# Mutating a minibinder against an HxlR family regulator

The target was an HxlR family transcriptional regulator from Actinomycetes.

Target sequence: MPEVSEDVGAVANSVFTNIANKWALLIIETLGTETLRFGQIKARINGVSHKMLAQTLRNLERDGIVDRTPYATVPPRVDYGLTEAGRELQQTVHGICHWTRSHLDHIEAARQRFDSAGG

Starting binder sequence: SREKKIAAIRELYNLVVEFLKRQGDFETVERLEKYEGLIPYLEDEYGDKSVRIIINKFKNGKLSSKEIRAIAKSFLENFDRVAKDQ

All structures were modelled, and their binding outcomes were predicted rather than measured.

## Trial 1: Phenylalanine in place of Ile54

Phenylalanine in place of the binder's Ile54 was strongly disfavored by the calculation against the starting design, the first reference. On helix 3, isoleucine had only grazed target Ala72, Thr73, Val74 and Pro76. The variant could not be placed reliably, suggesting too little room for a ring.

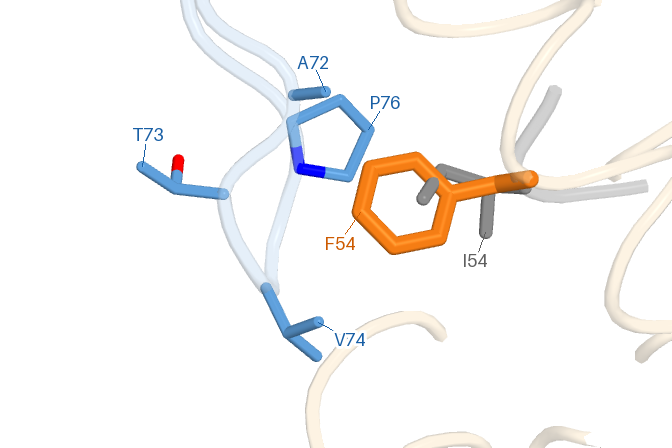
Phenylalanine (orange) in place of Ile54 (gray), with target Ala72, Thr73, Val74 and Pro76 (blue). Each close-up shows one of several predicted models, with close polar atoms joined by dashes; some don't hold up in repeat predictions, and the text doesn't count them.

## Trial 2: Alanine in place of Ser50

Alanine in place of Ser50, on binder helix 3, left the prediction essentially unchanged and was not kept. A hydrogen bond to the backbone of target Tyr71 disappeared while contact with Ala72 remained, so that bond seemed dispensable.

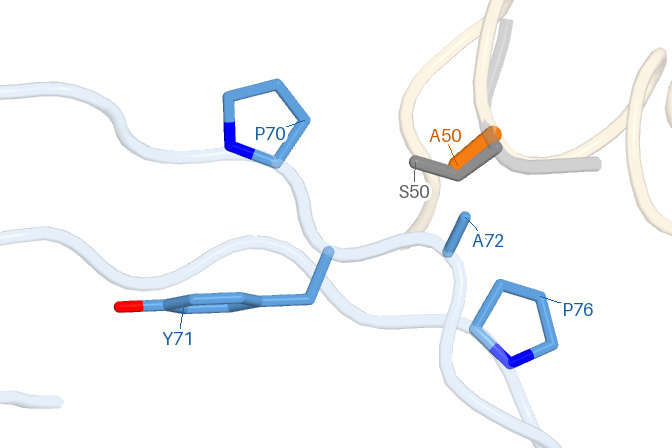
Alanine in place of Ser50, with target Tyr71 and Ala72.

## Trial 3: Histidine in place of Ile54, glutamine in place of Asp85

With histidine at 54 and glutamine at 85, the binder was much less likely to bind, by the model. No dependable pose emerged. Histidine may have crowded its site, while neutral glutamine could not reproduce the salt bridge from Asp85, on helix 4, to target Lys42.

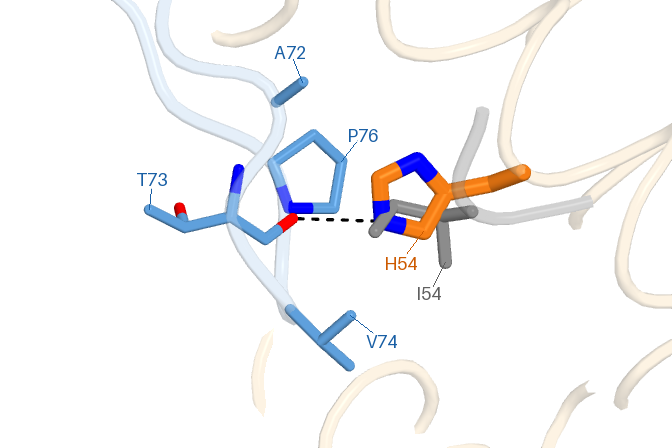
Histidine in place of Ile54, with target Ala72, Val74 and Pro76.

## Trial 4: Isoleucine in place of Ser50, tyrosine in place of Ile71

The calculation strongly disfavored isoleucine at 50 with tyrosine at 71. Binder Ser50 had rested against target Ala72, and binder Ile71, on helix 4, against target Val74 and Pro75. Either larger side chain might have spoiled the fit, but the variant's placement was too uncertain to tell.

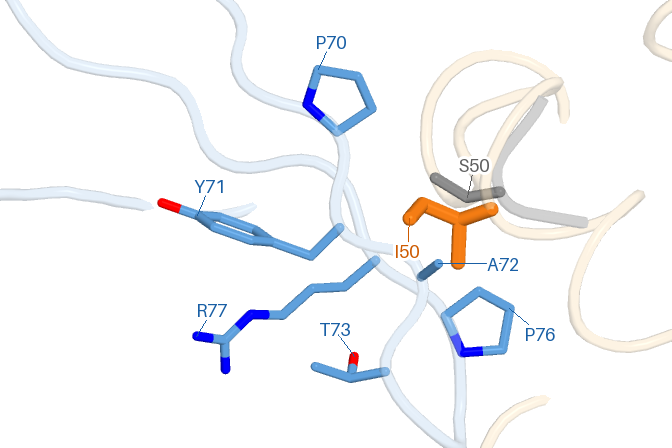
Isoleucine in place of Ser50, overlaid on the reference pose, with target Tyr71 and Ala72.

## Trial 5: Tryptophan in place of Tyr46, tyrosine in place of Ser50

Tryptophan at 46 and tyrosine at 50 made binding less likely, by the model. Tyr46, in a binder loop, had leaned on target Pro76, while binder Ser50 met target Tyr71 and Ala72. Added bulk was a plausible cause, although no trustworthy pose confirmed it.

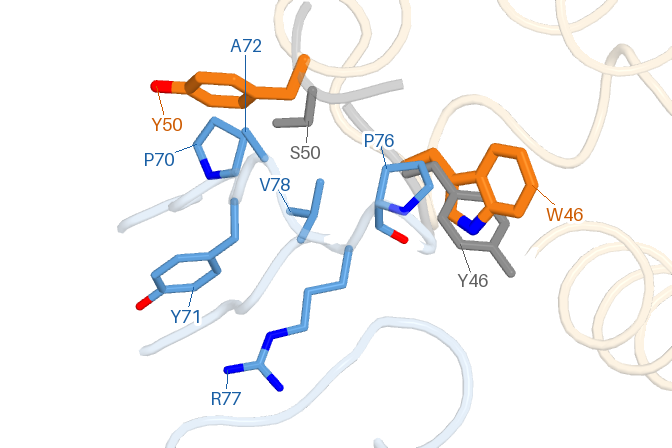
Tryptophan in place of Tyr46 and tyrosine in place of Ser50, with target Tyr71, Ala72 and Pro76.

## Trial 6: Proline in place of Asp44

Proline in place of Asp44, on binder helix 2, was strongly favored by the calculation and gave the new reference. It kept the contact with target Phe38 and the backbone hydrogen bond to Tyr80, and lay against target His50 instead of hydrogen-bonding to it. These aromatic neighbors probably suited a nonpolar ring better than a carboxylate, which is costly to strip of water.

Elsewhere, binder Tyr46 and Asp85 gained hydrogen bonds to target Arg68 and His50, respectively, and binder Arg81 no longer sat near the like-charged target Arg37.

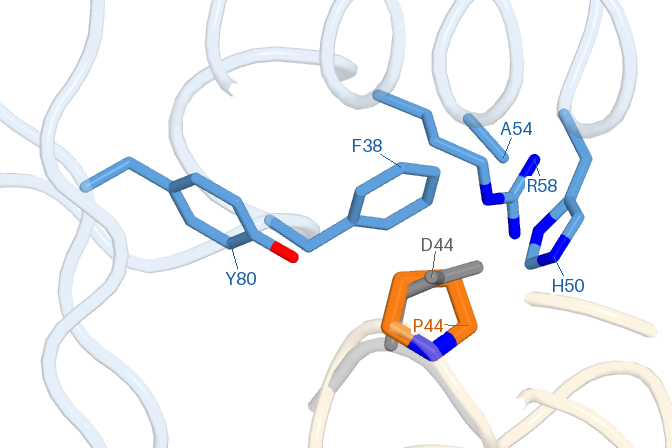
Proline in place of Asp44, with target Phe38, His50 and Tyr80.

## Trial 7: Lysine in place of Glu45

Lysine in place of Glu45, on helix 2, left the binder far less likely to bind, by the model. Glutamate had formed a salt bridge with target Arg37, touched Phe38 and hydrogen-bonded to the Gly39 and Val78 backbones. The variant found no convincing pose, perhaps because Arg37 repelled the reversed charge.

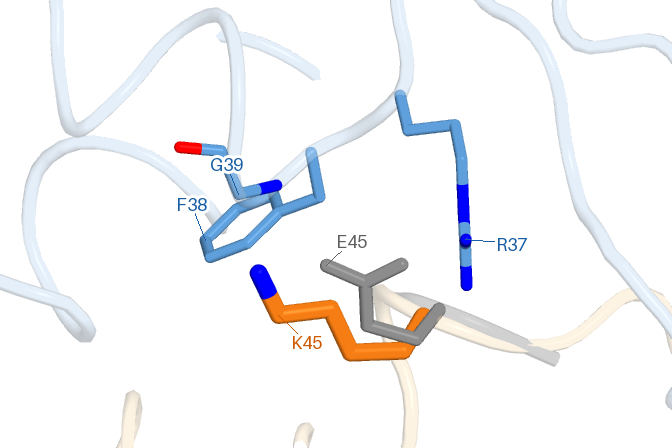
Lysine in place of Glu45, overlaid on the reference pose, with target Arg37, Phe38 and Gly39.

## Trial 8: Tyrosine in place of Glu45, aspartate in place of Arg81

The calculation favored tyrosine at 45 with aspartate at 81, and both mutations entered the reference. Tyrosine gave up the bonds to target Arg37 and Gly39, but nestled against His50 as well as Phe38 and preserved the backbone pairing with Val78.

On binder helix 4, position 81 traded contact with target Gly39 for a salt bridge and backbone hydrogen bond to Lys42. Aromatic packing, charge pairing or both could have helped.

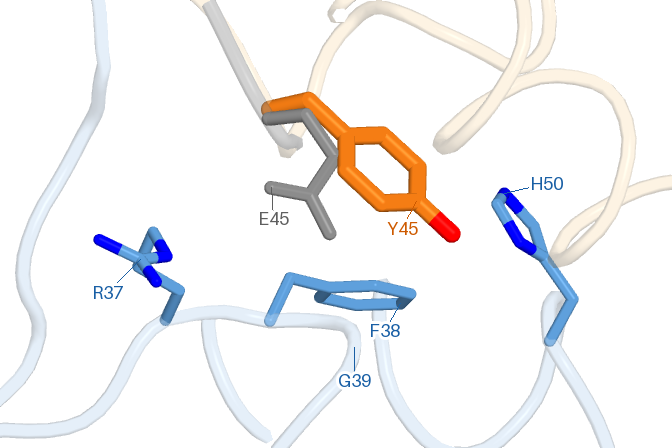
Tyrosine in place of Glu45, with target Arg37, Phe38 and His50.

## Trial 9: Alanine in place of Ser50, valine in place of Ile54

Alanine at 50 with valine at 54 was neither favored nor disfavored, so the reference stayed. The smaller side chains kept their predecessors' target partners: Pro70, Tyr71 and Ala72 for alanine, and Ala72 and Pro76 for valine.

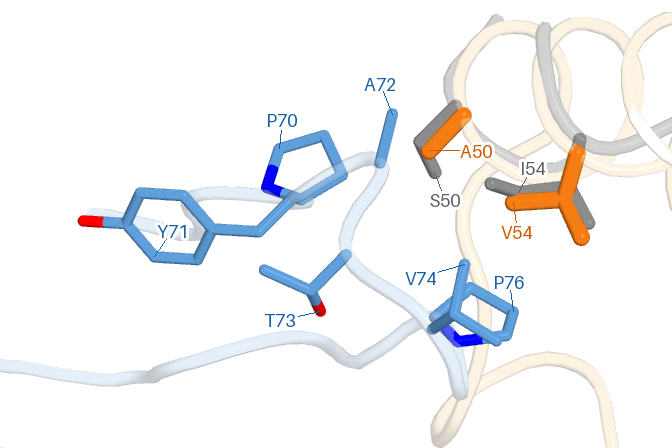
Alanine in place of Ser50 and valine in place of Ile54, with target Pro70, Ala72 and Pro76.

## Trial 10: Tyrosine in place of Leu12, arginine in place of Tyr41

By the model, a binder with tyrosine at 12 and arginine at 41 was less likely to bind. The new tyrosine, on helix 1, pressed against target Pro76, which leucine had only brushed. Arginine, on helix 2, retained the contacts with target His50. However, binder Tyr45 and Asp81 lost their backbone hydrogen bonds to target Val78 and Lys42, possibly outweighing the added packing.

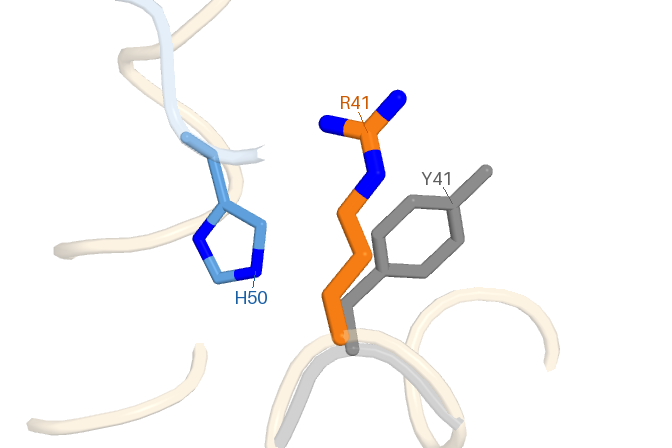
Arginine in place of Tyr41, with target His50.

## Trial 11: Threonine in place of Ile54, glutamate in place of Asp81

Threonine at 54 with glutamate at 81 was disfavored by the calculation. The more polar threonine kept target Pro76 but lost Ala72. Glutamate, despite matching aspartate's charge, lost both links to target Lys42, suggesting that length mattered. Either mutation could have been responsible.

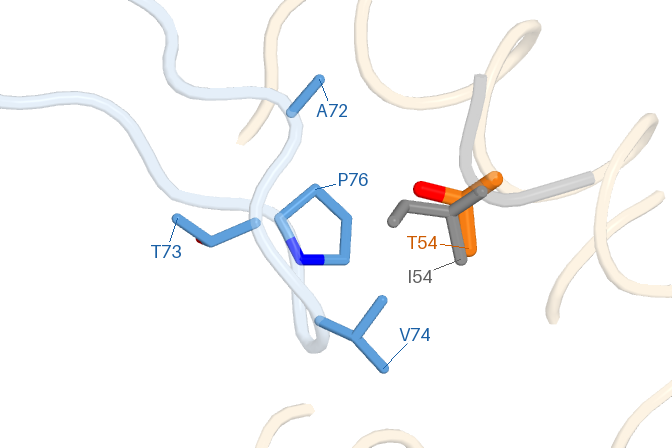
Threonine in place of Ile54, with target Ala72 and Pro76.

## Trial 12: Alanine in place of Ser50

On the current reference, alanine in place of the binder's Ser50 again made little difference to the calculation and was not retained. It touched target Ala72 but no longer Pro70 or Tyr71, apparently at little cost.

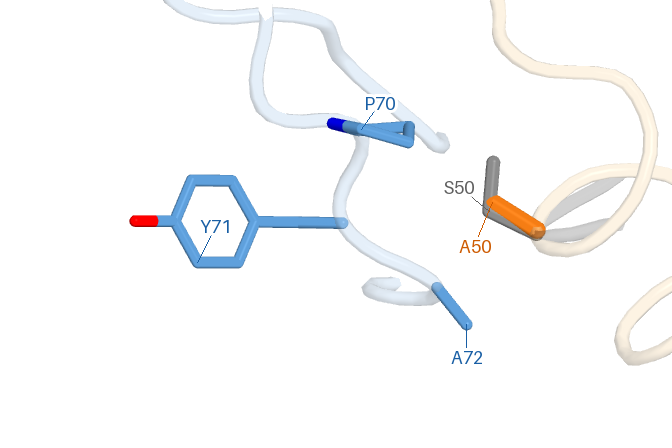
Alanine in place of Ser50, with target Pro70, Tyr71 and Ala72.

## Trial 13: Methionine in place of Pro44, proline in place of Asp85

With methionine at 44 and proline at 85, modelled binding was about as likely as before, and the reference stood. Methionine kept target Phe38 and Tyr80, exchanging His50 for Ala54 and Leu57. Proline dropped aspartate's contacts, including the salt bridge to target Lys42, but binder Gln86 engaged that lysine instead. Gains and losses may have cancelled.

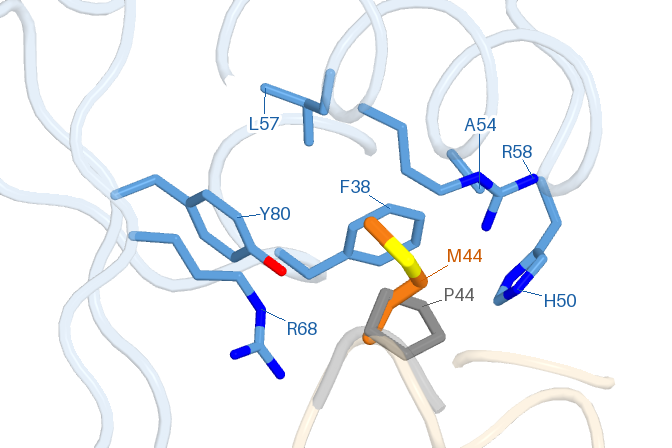
Methionine in place of Pro44, with target Phe38, His50, Ala54 and Leu57.

## Trial 14: Glutamate in place of Ser50, valine in place of Ile54

The calculation was indifferent to glutamate at 50 with valine at 54, and neither was carried forward. Contacts with target Pro70, Tyr71, Ala72 and Pro76 persisted, so binder position 50 apparently tolerated a longer, flexible side chain.

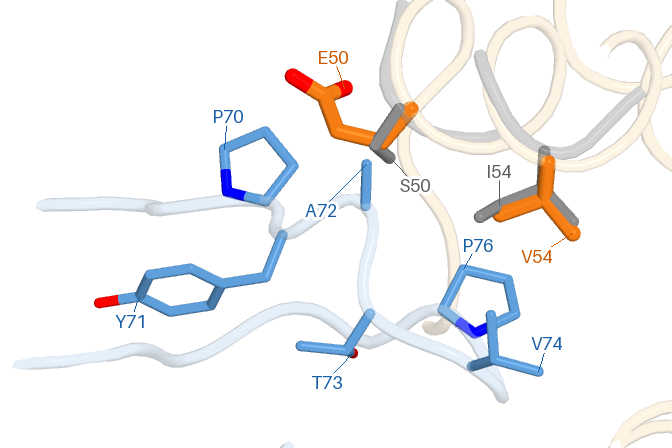
Glutamate in place of Ser50 and valine in place of Ile54, with target Tyr71, Ala72 and Pro76.

## Trial 15: Tryptophan in place of Tyr45, methionine in place of Ile71

Tryptophan at 45 with methionine at 71 made binding much less likely, by the model. Methionine still met target Val74 and Pro75, and tryptophan still met Phe38 and His50, but its backbone pairing with Val78 was gone. The larger ring may have displaced the binder's backbone, though neither mutation was tested alone.

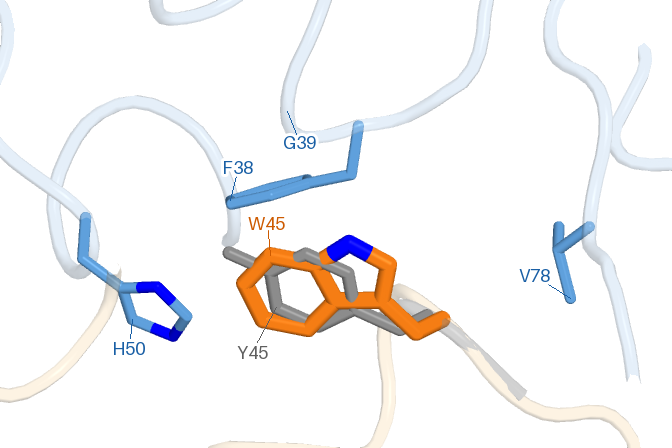
Tryptophan in place of Tyr45, with target Phe38, His50 and Val78.

## Trial 16: Threonine in place of Lys5, alanine in place of Ser50

Carrying threonine at 5 and alanine at 50, the binder was more likely to bind, by the model, and became the reference. Lys5, on helix 1, had sat near the like-charged target Arg68, whereas threonine made no lasting contact. Alanine kept serine's partners and had been neutral alone, so relief of repulsion was the likelier explanation.

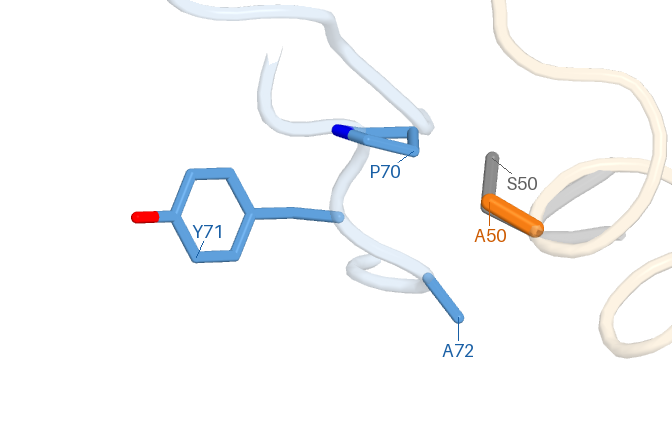
Alanine in place of Ser50, with target Pro70, Tyr71 and Ala72.

## Trial 17: Glutamine in place of Tyr41, phenylalanine in place of Ala50

Glutamine at 41 with phenylalanine at 50 was heavily disfavored by the calculation. Glutamine still contacted target His50, and phenylalanine target Pro70, Tyr71 and Ala72. Binder Tyr45 lost touch with target His50, but the contacts hardly explained so large a drop.

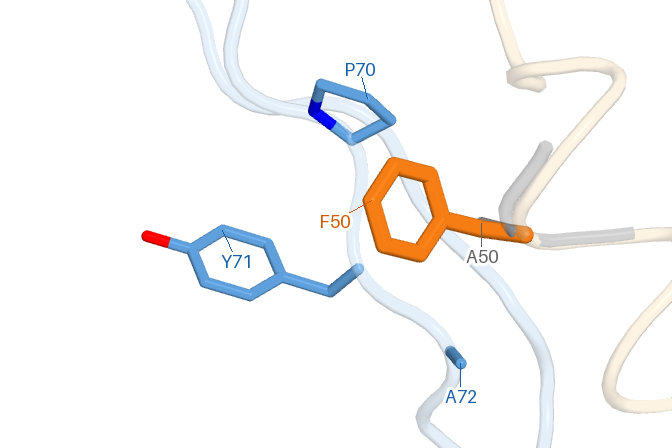
Phenylalanine in place of Ala50, with target Pro70, Tyr71 and Ala72.

## The final design

The best design came from trial 16 and carried Thr5, Pro44, Tyr45, Ala50 and Asp81. By the model, it was far more likely to bind than the start, with a confidently predicted interface.

Final binder sequence: SREKTIAAIRELYNLVVEFLKRQGDFETVERLEKYEGLIPYLEPYYGDKAVRIIINKFKNGKLSSKEIRAIAKSFLENFDDVAKDQ

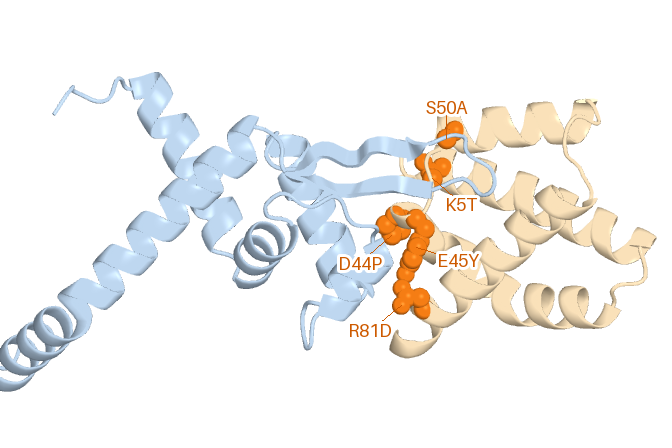
The final complex, with the target pale blue, the binder pale orange and side chains that differ from the start as orange spheres.

## What this target wants from a binder

On binder helix 2, the predictions favored a nonpolar residue at 44 and tyrosine at 45, set against target Phe38 and His50, with backbone hydrogen bonds to Tyr80 and Val78. On helix 4, they favored aspartates at 81 and 85 beside target Lys42, although Tyr45 and Asp81 arrived together and Asp85 was replaceable in one pairing.

Along the target's Ala72 to Pro76 loop, the preferred binders kept Tyr46 and Ile71, with isoleucine or valine acceptable at 54 and serine, alanine or glutamate at 50.

The calculation argued against lysine at binder positions 5 and 45, near target arginines, and against rings at 54. Bulky hydrophobic residues at 50, tryptophan at 45 and glutamate at 81 also looked best avoided, though each appeared only alongside another mutation.